The starting design was an antibody Fv set against a largely helical, positively charged face of a GatB/YqeY domain-containing protein from a Caldilineaceae bacterium. All structures and binding effects described here came from prediction, and none should be taken as an experimental finding.

Target sequence: MSIIILRERMSQDLRTAMKHRDKVAVSLLRTLMATLDNAEAVAVDHANLPKVPTTERYEVARKELTPDEIQQLLERELADRQCTRNEYVALGLTEEVTRLETEIELIAAYL

Starting design: VH: QVQLQQSGTELKKPGASVKISCKATGYTFTDYIMEWIKQRPGHGLEWIGEIDPFDGSTNYNENFKGKATFTANTSSNTVYMQLSSLTSEDSAVYYCARLDYEMNYDYWGQGTLVTVSA VL: DIVMTQSQKFMSTSVGDRVSVTCKASQNVDNFLAWYQEKPGQSPKTLIYSASSRASGVPDRFTGSASGTDFTLTITNVQSEDLAEYFCQQLYSLPETFGGGTKLEIK

The two are predicted to dock like this:
Amino acid sequence: MSIIILRERMSQDLRTAMKHRDKVAVSLLRTLMATLDNAEAVAVDHANLPKVPTTERYEVARKELTPDEIQQLLERELADRQCTRNEYVALGLTEEVTRLETEIELIAAYL
Amino acid sequence: QVQLQQSGTELKKPGASVKISCKATGYTFTDYIMEWIKQRPGHGLEWIGEIDPFDGSTNYNENFKGKATFTANTSSNTVYMQLSSLTSEDSAVYYCARLDYEMNYDYWGQGTLVTVSA
Amino acid sequence: DIVMTQSQKFMSTSVGDRVSVTCKASQNVDNFLAWYQEKPGQSPKTLIYSASSRASGVPDRFTGSASGTDFTLTITNVQSEDLAEYFCQQLYSLPETFGGGTKLEIK
């Protein structure tokens, strides 16, 4: 799945979750979208500094994630939550387990 | 900075209708659901309903179905609430408010006073 | 509909005191609860979201807490500018509903 299609799906799912007052889904989708943005962040390359005496503005470019990079990122997010879920099961934290199971299902739907 | 600017005070006769506006600035208008709230003097706050400016979808409190109608204009970043068949029970201050991702109203309009009297 | 009850309509306190405003939900709302402050002549302002998280710019003396369906807004070191009406709201299910409000007077 391309990054463009994934972001469109996540945006639509976020809006739906807000209309239904689904706070777990809202929080997860915001976290996932921020994670994707951070993975695409790039820095200004010093080799491309302004040509003197030009007044050109430099814009920060973003690295577009490949489908494989997206899958690895989402699989990492899924695995982290599965690990935390197992710890919370051992501690008897039933409400936290239920929230994590919901989050796991939501992430898996994008894989 | 986010701002919600509402239209001014309305004086109406029973049976008339009124249309209140709420103009949003300082954020991407279609990213957030807009809420409408009623406050009568000496009463608490009552949720009227909401509109999603992205697709125009609405949720109404059952008590306001047939009374309130929401619309949005994405060209002017403005939502509207129309109240029909006004009675004295509709005399109130009406607020628009933005629904935040943390499930609260993070910004409120200044309120619009509607007075219905013969 | 979920009923939000603020049994204290009016409270009076003094500068420097500690006061607690209570709100009870008629059923489980998890932490989908917000507290708003409405000062005279002003529109409402968010103090607390998610039952216990302070909104940006809200002083530390405002604290939200919950026990089951009982929610409390605690104001420590009360200041004269805290003269306001305080409302709770559930955002767990539609229709969203508000408490009846509690007016705080500062002596």
């Amino acid at each position: 799945m391309s990054i463009i299609i994934l972001r469109e799906r996540m945006s639509q799912d976020l809006r739906t979750a807000m209309k239904h007052r689904d706070k777990v889904a809202v929080s997860l989708l915001r976290t996932l979208m921020a994670t994707l943005d951070n993975a695409e962040a790039v820095a200004v390359d010093h080799a491309n500094l302004p040509k003197v005496p030009t007044t050109e503005r430099y814009e920060v470019a973003r690295k577009e994630l490949t489908p494989d990079e997206i899958q690895q990122l989402l699989e990492r997010e899924l695995a982290d939550r599965q690990c935390t879920r197992n710890e919370y099961v051992a501690l008897g934290l039933t409400e936290e387990v239920t929230r994590l199971e919901t989050e796991i299902e939501l992430i898996a739907a994008y894989l | 900075q986010v701002q919600l600017q509402q239209s001014g005070t309305e004086l109406k006769k029973p049976g008339a209708s009124v249309k209140i506006s709420c103009k949003a600035t300082g954020y991407t208008f279609t990213d957030y659901i807009m809420e409408w709230i009623k406050q009568r003097p000496g009463h608490g706050l009552e949720w009227i309903g909401e509109i999603d400016p992205f697709d125009g979808s609405t949720n109404y409190n059952e008590n306001f179905k047939g009374k309130a109608t929401f619309t949005a204009n994405t060209s002017s970043n403005t939502v509207y609430m129309q109240l029909s068949s006004l009675t004295s029970e509709d005399s109130a201050v009406y607020y628009c408010a933005r629904l935040d991702y943390e499930m609260n109203y993070d910004y409120w309009g200044q309120g619009t006073l509607v007075t219905v009297s013969a | 509909d979920i009923v939000m009850t603020q049994s204290q309509k009016f409270m009076s306190t003094s500068v420097g005191d500690r006061v607690s405003v209570t709100c009870k939900a008629s059923q489980n709302v998890d932490n989908f609860l917000a507290w708003y402050q409405e000062k005279p002549g002003q529109s409402p302002k968010t103090l607390i979201y998610s039952a216990s998280s302070r909104a940006s710019g809200v002083p530390d003396r405002f604290t939200g807490s919950a026990s089951g369906t009982d929610f409390t807004l605690t104001i420590t070191n009360v200041q004269s500018e805290d003269l306001a009406e305080y409302f709770c709201q559930q955002l767990y299910s539609l229709p969203e509903t508000f408490g009846g409000g509690t007016k705080l007077e500062i002596k």

Binder residues are marked HC (heavy chain) or LC (light chain) and numbered sequentially along each chain; unmarked residues belong to the target. CDR-H2 lay over Arg15 and Lys19, CDR-H3 covered Met18 and reached Arg30, and LC Phe32 rested against Lys23. Arg21, on a target loop, formed salt bridges with HC Glu35, HC Glu50 and LC Glu96. Each step edited the best design so far, called the parent sequence.

Step 1 combined HC M103R in CDR-H3 with LC L91E in CDR-L3. The methionine had lain against Arg21, which the leucine only grazed. With these edits included, the binder was predicted to fall far short of the parent sequence. No reliable pose emerged, so contacts could not be read, though an arginine beside Arg21 might have been repelled.

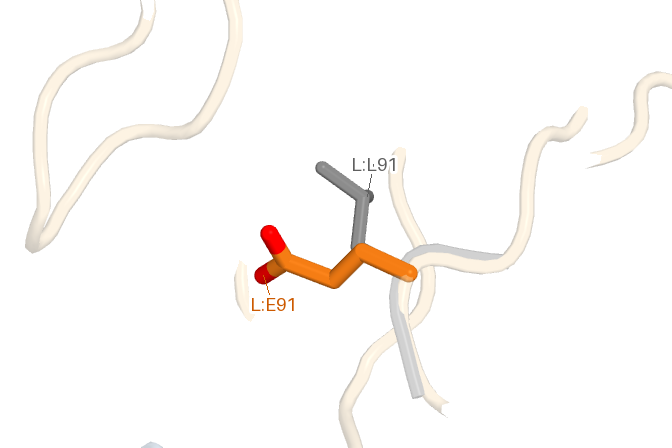
LC L91E, overlaid on the earlier pose with no target residue near enough to draw; close-ups show old side chains in gray, new ones in orange and target residues in blue. Dashes in these pictures mark polar contacts in a single prediction; the text follows the consensus of the predictions, so the two can differ.

Step 2 made LC L94K and LC E96M in CDR-L3, where the leucine flanked Arg21 and the glutamate paired with its charge. The prediction was a regression. LC Met96 still touched Arg21, but LC Lys94 held no steady contact. Removing an acid and adding a base probably made this pocket less welcoming to arginine.

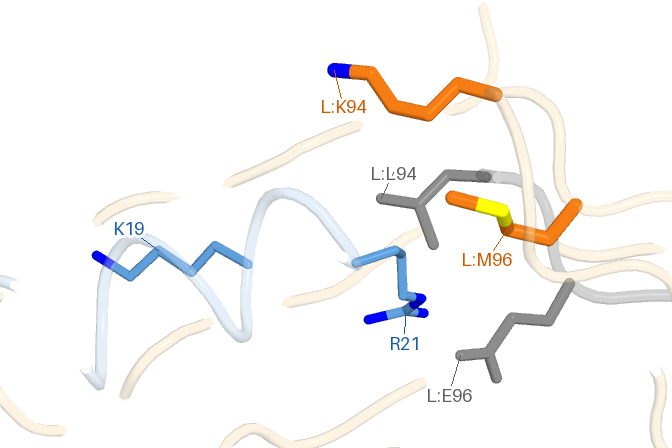
LC L94K and LC E96M with target Lys19 and Arg21.

Step 3 paired HC F54Q in CDR-H2 with LC N31D in CDR-L1. The phenylalanine had leaned on Arg15, while the asparagine had no lasting contact. Versus the parent sequence, this variant was predicted to be the stronger binder, and both edits were carried forward. HC Gln54 stayed against Arg15 and hydrogen-bonded to Gln12, and the HC Asp31 backbone gained a hydrogen bond to Arg15. LC Asp31 made no steady contact, although its charge may have suited this basic face.

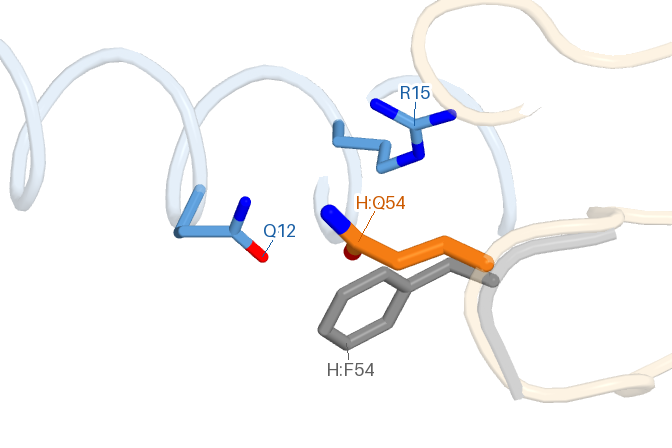
HC F54Q with target Gln12 and Arg15, the old binder overlaid on the new pose.

Step 4 introduced HC D52P and HC M103F. The CDR-H2 aspartate had formed salt bridges with Arg15 and Lys19, and the methionine had touched Met18 and Arg21. With this pair, the binder was expected to underperform the parent sequence. HC Phe103 extended its reach to Lys23 and Val26, but HC Pro52 lost hold of the target. Backbone hydrogen bonds to Arg15 and the HC Asp55 salt bridge to Lys19 also vanished, and these losses probably outweighed the gains elsewhere.

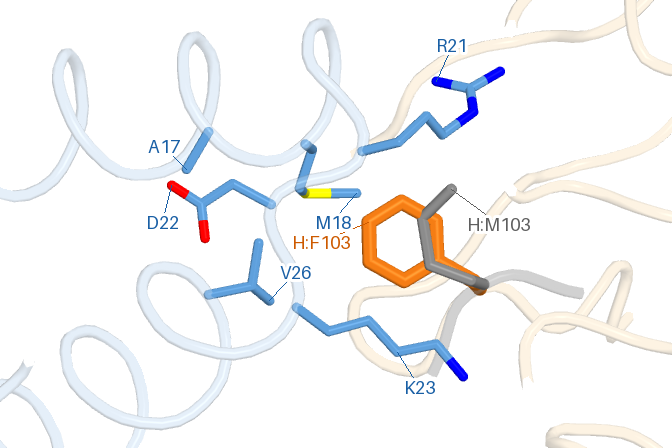
HC M103F with target Met18, Arg21, Lys23 and Val26, the old binder overlaid on the new pose.

Step 5 tried HC E102Q in CDR-H3, where the glutamate formed a salt bridge with Arg30, and LC S52T at a CDR-L2 position without steady contact. Predicted binding was essentially unchanged, and the parent sequence stayed. HC Gln102 engaged Arg30 through a backbone hydrogen bond, while LC Thr52 remained uninvolved. The charge pair thus seemed dispensable.

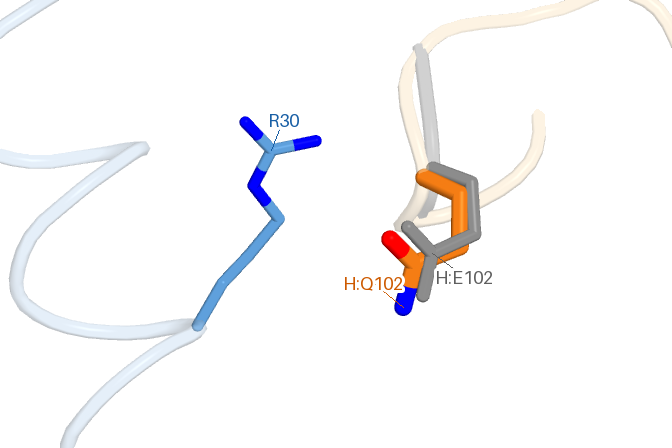
HC E102Q with target Arg30.

Step 6 made HC Y101A and LC L94M. The CDR-H3 tyrosine had covered Leu14 and Met18, and the leucine had flanked Arg21. Versus the parent sequence, the variant was modelled as an equally good binder and was not adopted. HC Ala101 only skimmed the target, while LC Met94 stayed against Arg21 and HC Glu35 regained a salt bridge to it. Better contact around Arg21 may have offset the missing ring.

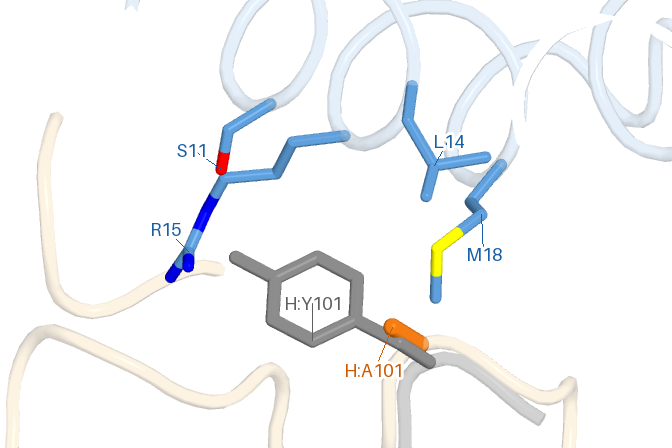
HC Y101A with target Ser11, Leu14, Arg15 and Met18.

Step 7 combined HC Q54L with LC L94I, replacing the glutamine that met Gln12 and Arg15 and the leucine beside Arg21. With these edits, the binder was predicted to trail the parent sequence. Both new residues still touched their arginines, but leucine's side chain cannot hydrogen-bond to Gln12, a plausible source of the loss.

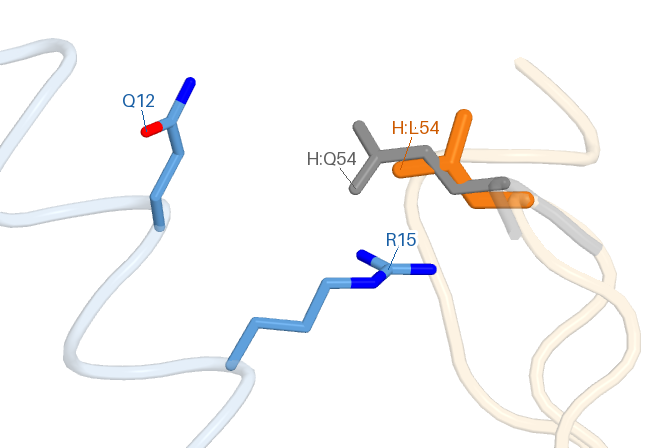
HC Q54L with target Gln12 and Arg15.

Step 8 made HC N59Y and LC Y92Q. The CDR-H2 asparagine had hydrogen-bonded to the Lys19 backbone, and the CDR-L3 tyrosine had lain along Lys23. The computed result was a regression. HC Tyr59 found no steady partner, LC Gln92 still met Lys23, and HC Met103 slipped off Arg21. The lost hydrogen bond or the smaller surface against Lys23 could have been responsible.

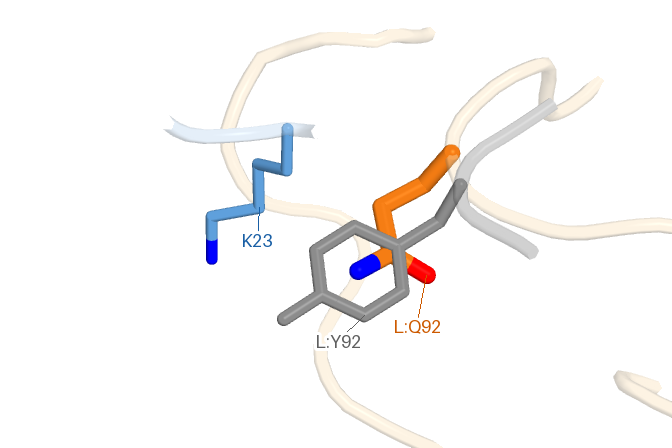
LC Y92Q with target Lys23.

Step 9 paired HC Q54L with HC M103G, altering the contacts with Gln12 and Arg15 and with Met18 and Arg21, respectively. Versus the parent sequence, this was predicted to be a much weaker binder. HC Leu54 only brushed Arg15, and HC Gly103 hardly reached Met18. Glycine probably left a gap and loosened CDR-H3, compounding the loss of the Gln12 hydrogen bond.

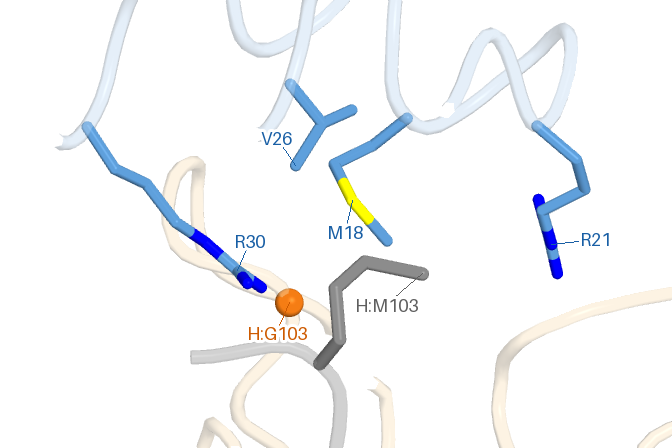
HC M103G with target Met18, Arg21, Val26 and Arg30.

Step 10 introduced HC S57I and HC L99T. The CDR-H2 serine had hydrogen-bonded to Lys19, and the CDR-H3 leucine had pressed against Met18. Carrying both edits, the binder was expected to do far worse than the parent sequence. Each replacement scarcely touched its partner. The chemistry seemed mismatched at both sites, with a hydrocarbon offered to a charged amine and a short polar residue to a greasy methionine.

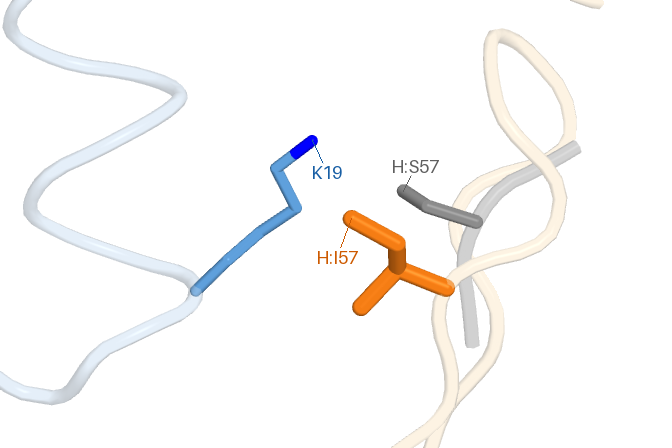
HC S57I with target Lys19.

Step 11 combined HC L99V, at the Met18 contact, with HC E102Q, at the Arg30 salt bridge. The prediction was a decline from the parent sequence. HC Val99 only grazed Met18, and HC Gln102 again made its backbone hydrogen bond to Arg30. Since HC E102Q had been tolerated in step 5, the shorter reach of valine was the likelier cause.

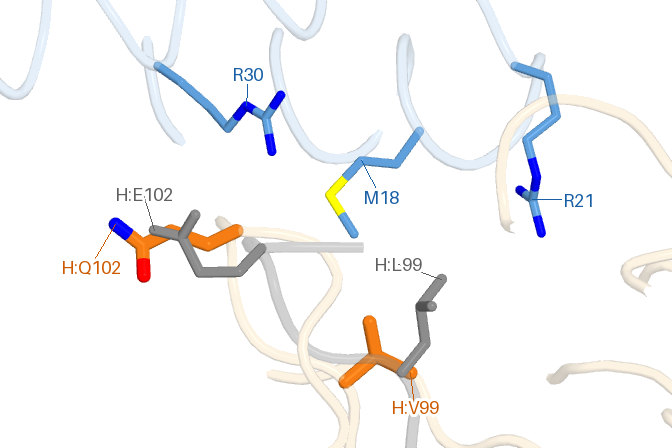
HC L99V and HC E102Q with target Met18, Arg21 and Arg30.

Step 12 made HC D52W and HC Q54T, replacing the aspartate paired with Arg15 and Lys19 and the glutamine bonded to Gln12. Against the parent sequence, predicted binding was far weaker. The variant could not be placed with confidence. A bulky, neutral tryptophan would plausibly crowd the basic side chains that aspartate had balanced.

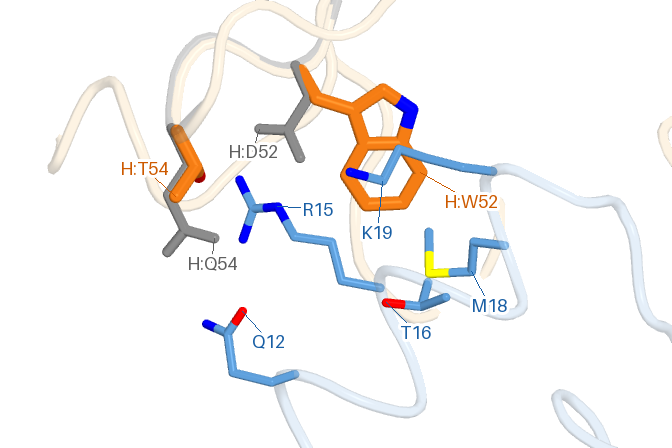
HC D52W and HC Q54T, overlaid on the earlier pose, with target Gln12, Arg15, Met18 and Lys19.

Step 13 tried LC L91W and LC L94Q, at leucines that respectively grazed and flanked Arg21. With these included, the binder was predicted to underperform the parent sequence. LC Trp91 still hardly touched Arg21, while LC Gln94 kept its contact and hydrogen-bonded to the Lys19 backbone. HC Glu35 paired with Arg21, but HC Met103 shifted from Arg21 to Val26, which LC Phe32 no longer touched. The added bulk may have displaced useful packing.

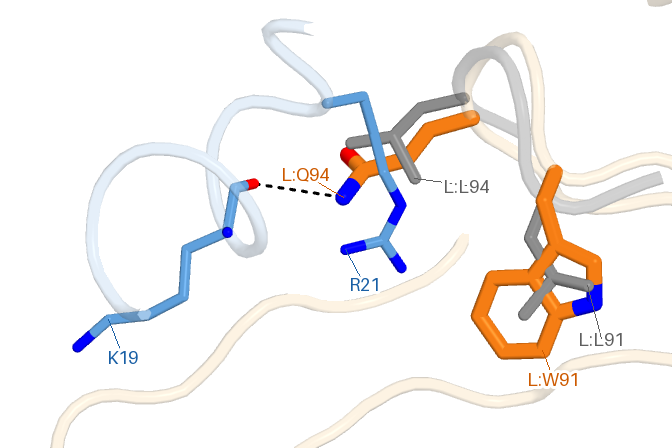
LC L91W and LC L94Q with target Lys19 and Arg21.

Step 14 paired HC D52Q with LC F32I. The aspartate had bridged Arg15 and Lys19, and the CDR-L1 phenylalanine had covered Lys23 and Val26. The computed outcome was a large regression, with no dependable pose. Losing the negative charge, the flat ring or both could have accounted for it.

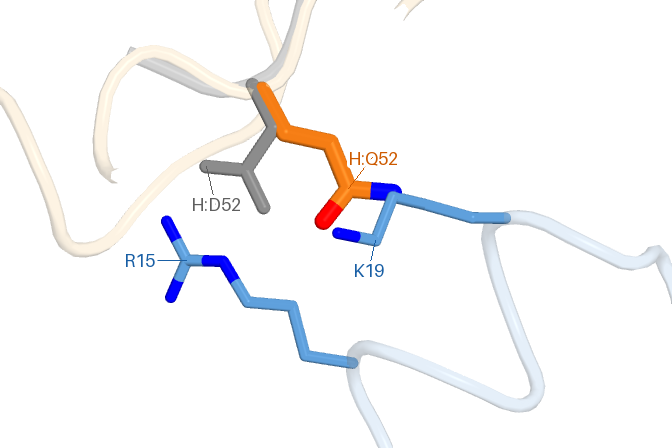
HC D52Q, overlaid on the earlier pose, with target Arg15 and Lys19.

Step 15 made HC Y32R, at a CDR-H1 tyrosine that just brushed Arg15, and HC L99Y, at the Met18 contact. Versus the parent sequence, the variant was predicted to bind much more weakly. HC Arg32 remained marginal, and HC Tyr99 touched Arg21 as well as Met18. The contacts did not explain the drop, though charge repulsion or crowding was possible.

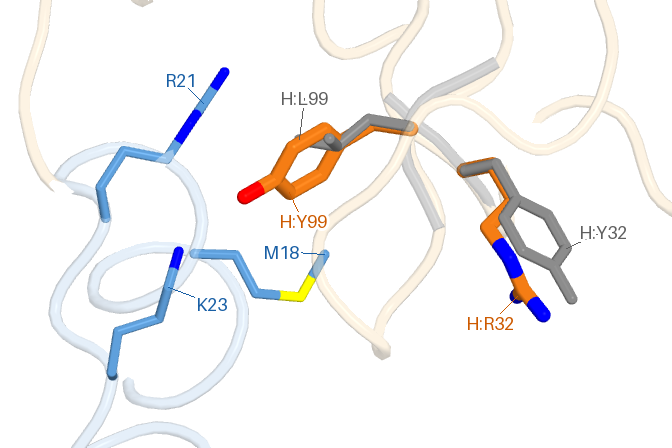
HC Y32R and HC L99Y with target Met18, Arg21 and Lys23, the old binder overlaid on the new pose.

Step 16 combined HC F29V, at a CDR-H1 position with no steady target contact, and HC E102Q, at the Arg30 salt bridge. With these included, the binder was expected to outbind the parent sequence, and both were carried forward. HC Val29 stayed clear of the target, and HC Gln102 made its backbone hydrogen bond to Arg30. These contacts offered no clear explanation; the smaller residue may have let CDR-H1 settle differently, but neither edit was tested alone.

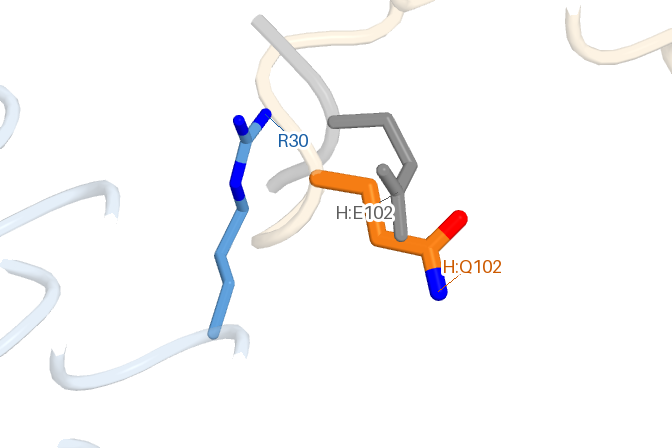
HC E102Q with target Arg30.

Step 17 made LC F32H and LC L94I. The phenylalanine now spanned Lys23, Val26 and Arg30, and the leucine still flanked Arg21. The prediction was a steep fall from the parent sequence, and no trustworthy pose was found. A smaller, more polar ring may have covered Val26 and the neighbouring hydrocarbon stems poorly.

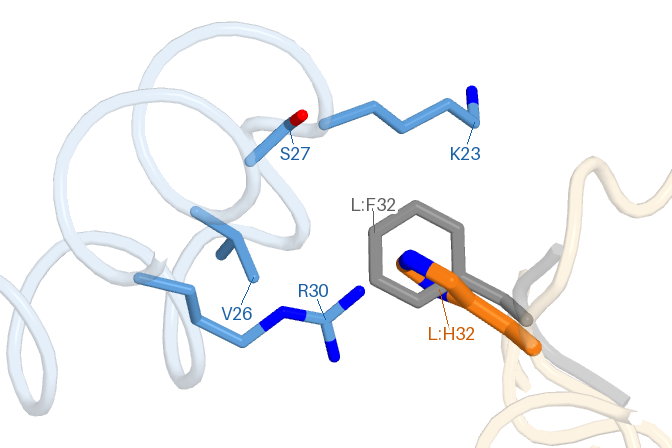
LC F32H with target Lys23, Val26, Ser27 and Arg30.

Step 18 paired LC D31N, at an aspartate that by now formed a salt bridge with Arg30, with LC L94I beside Arg21. Versus the parent sequence, the variant was modelled as about equally good and was not adopted. LC Asn31 only skimmed Arg30, LC Ile94 kept its Arg21 contact, and HC Leu99 lost its packing against Met18. The apparent tolerance of isoleucine suggested that the accompanying edits mattered more in steps 7 and 17.

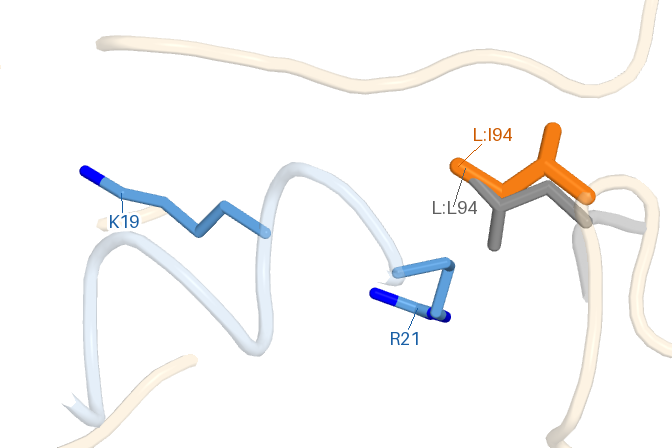
LC L94I with target Lys19 and Arg21.

The best design overall came from step 16 and carried HC F29V, HC F54Q, HC E102Q and LC N31D. It was predicted to bind far better than the starting design, with moderate confidence in the modelled interface.

Final design: VH: QVQLQQSGTELKKPGASVKISCKATGYTVTDYIMEWIKQRPGHGLEWIGEIDPQDGSTNYNENFKGKATFTANTSSNTVYMQLSSLTSEDSAVYYCARLDYQMNYDYWGQGTLVTVSA VL: DIVMTQSQKFMSTSVGDRVSVTCKASQNVDDFLAWYQEKPGQSPKTLIYSASSRASGVPDRFTGSASGTDFTLTITNVQSEDLAEYFCQQLYSLPETFGGGTKLEIK

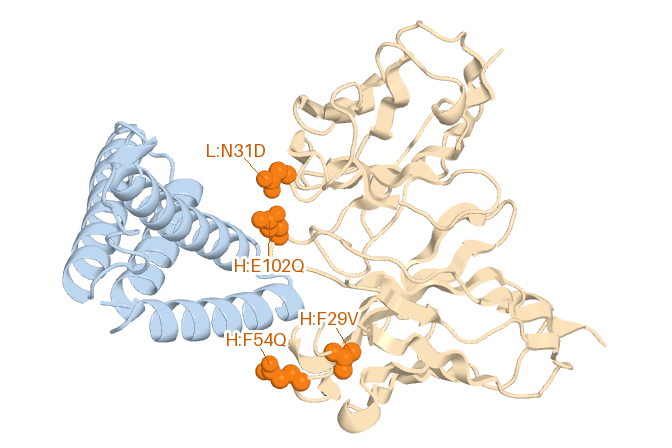
The whole final complex, with the target in pale blue, the binder in pale orange and side chains that differ from the start as orange spheres.

Because edits always came in pairs, the preferences of single positions remained inferences. The predictions favored acids facing the target's basic cluster: HC Asp52 at Arg15 and Lys19, HC Asp55 at Lys19, and HC Glu50 and LC Glu96 at Arg21. Around these they favored hydrogen-bonding side chains, with HC Gln54 reaching Gln12 and HC Ser57 and HC Asn59 holding Lys19. Well-fitted nonpolar residues completed the interface, with HC Leu99 and HC Met103 at Met18 and the LC Phe32 ring across Lys23, Val26 and Arg30.

There was more freedom at HC 101, in the salt bridges to Arg30, and at LC 94 so long as it stayed aliphatic. The predictions argued against adding positive charge, replacing HC Asp52, shrinking or enlarging HC Leu99, stripping the side chain from HC 103, giving up the LC Phe32 ring, and trading the hydrogen bonds of CDR-H2 for hydrophobic bulk.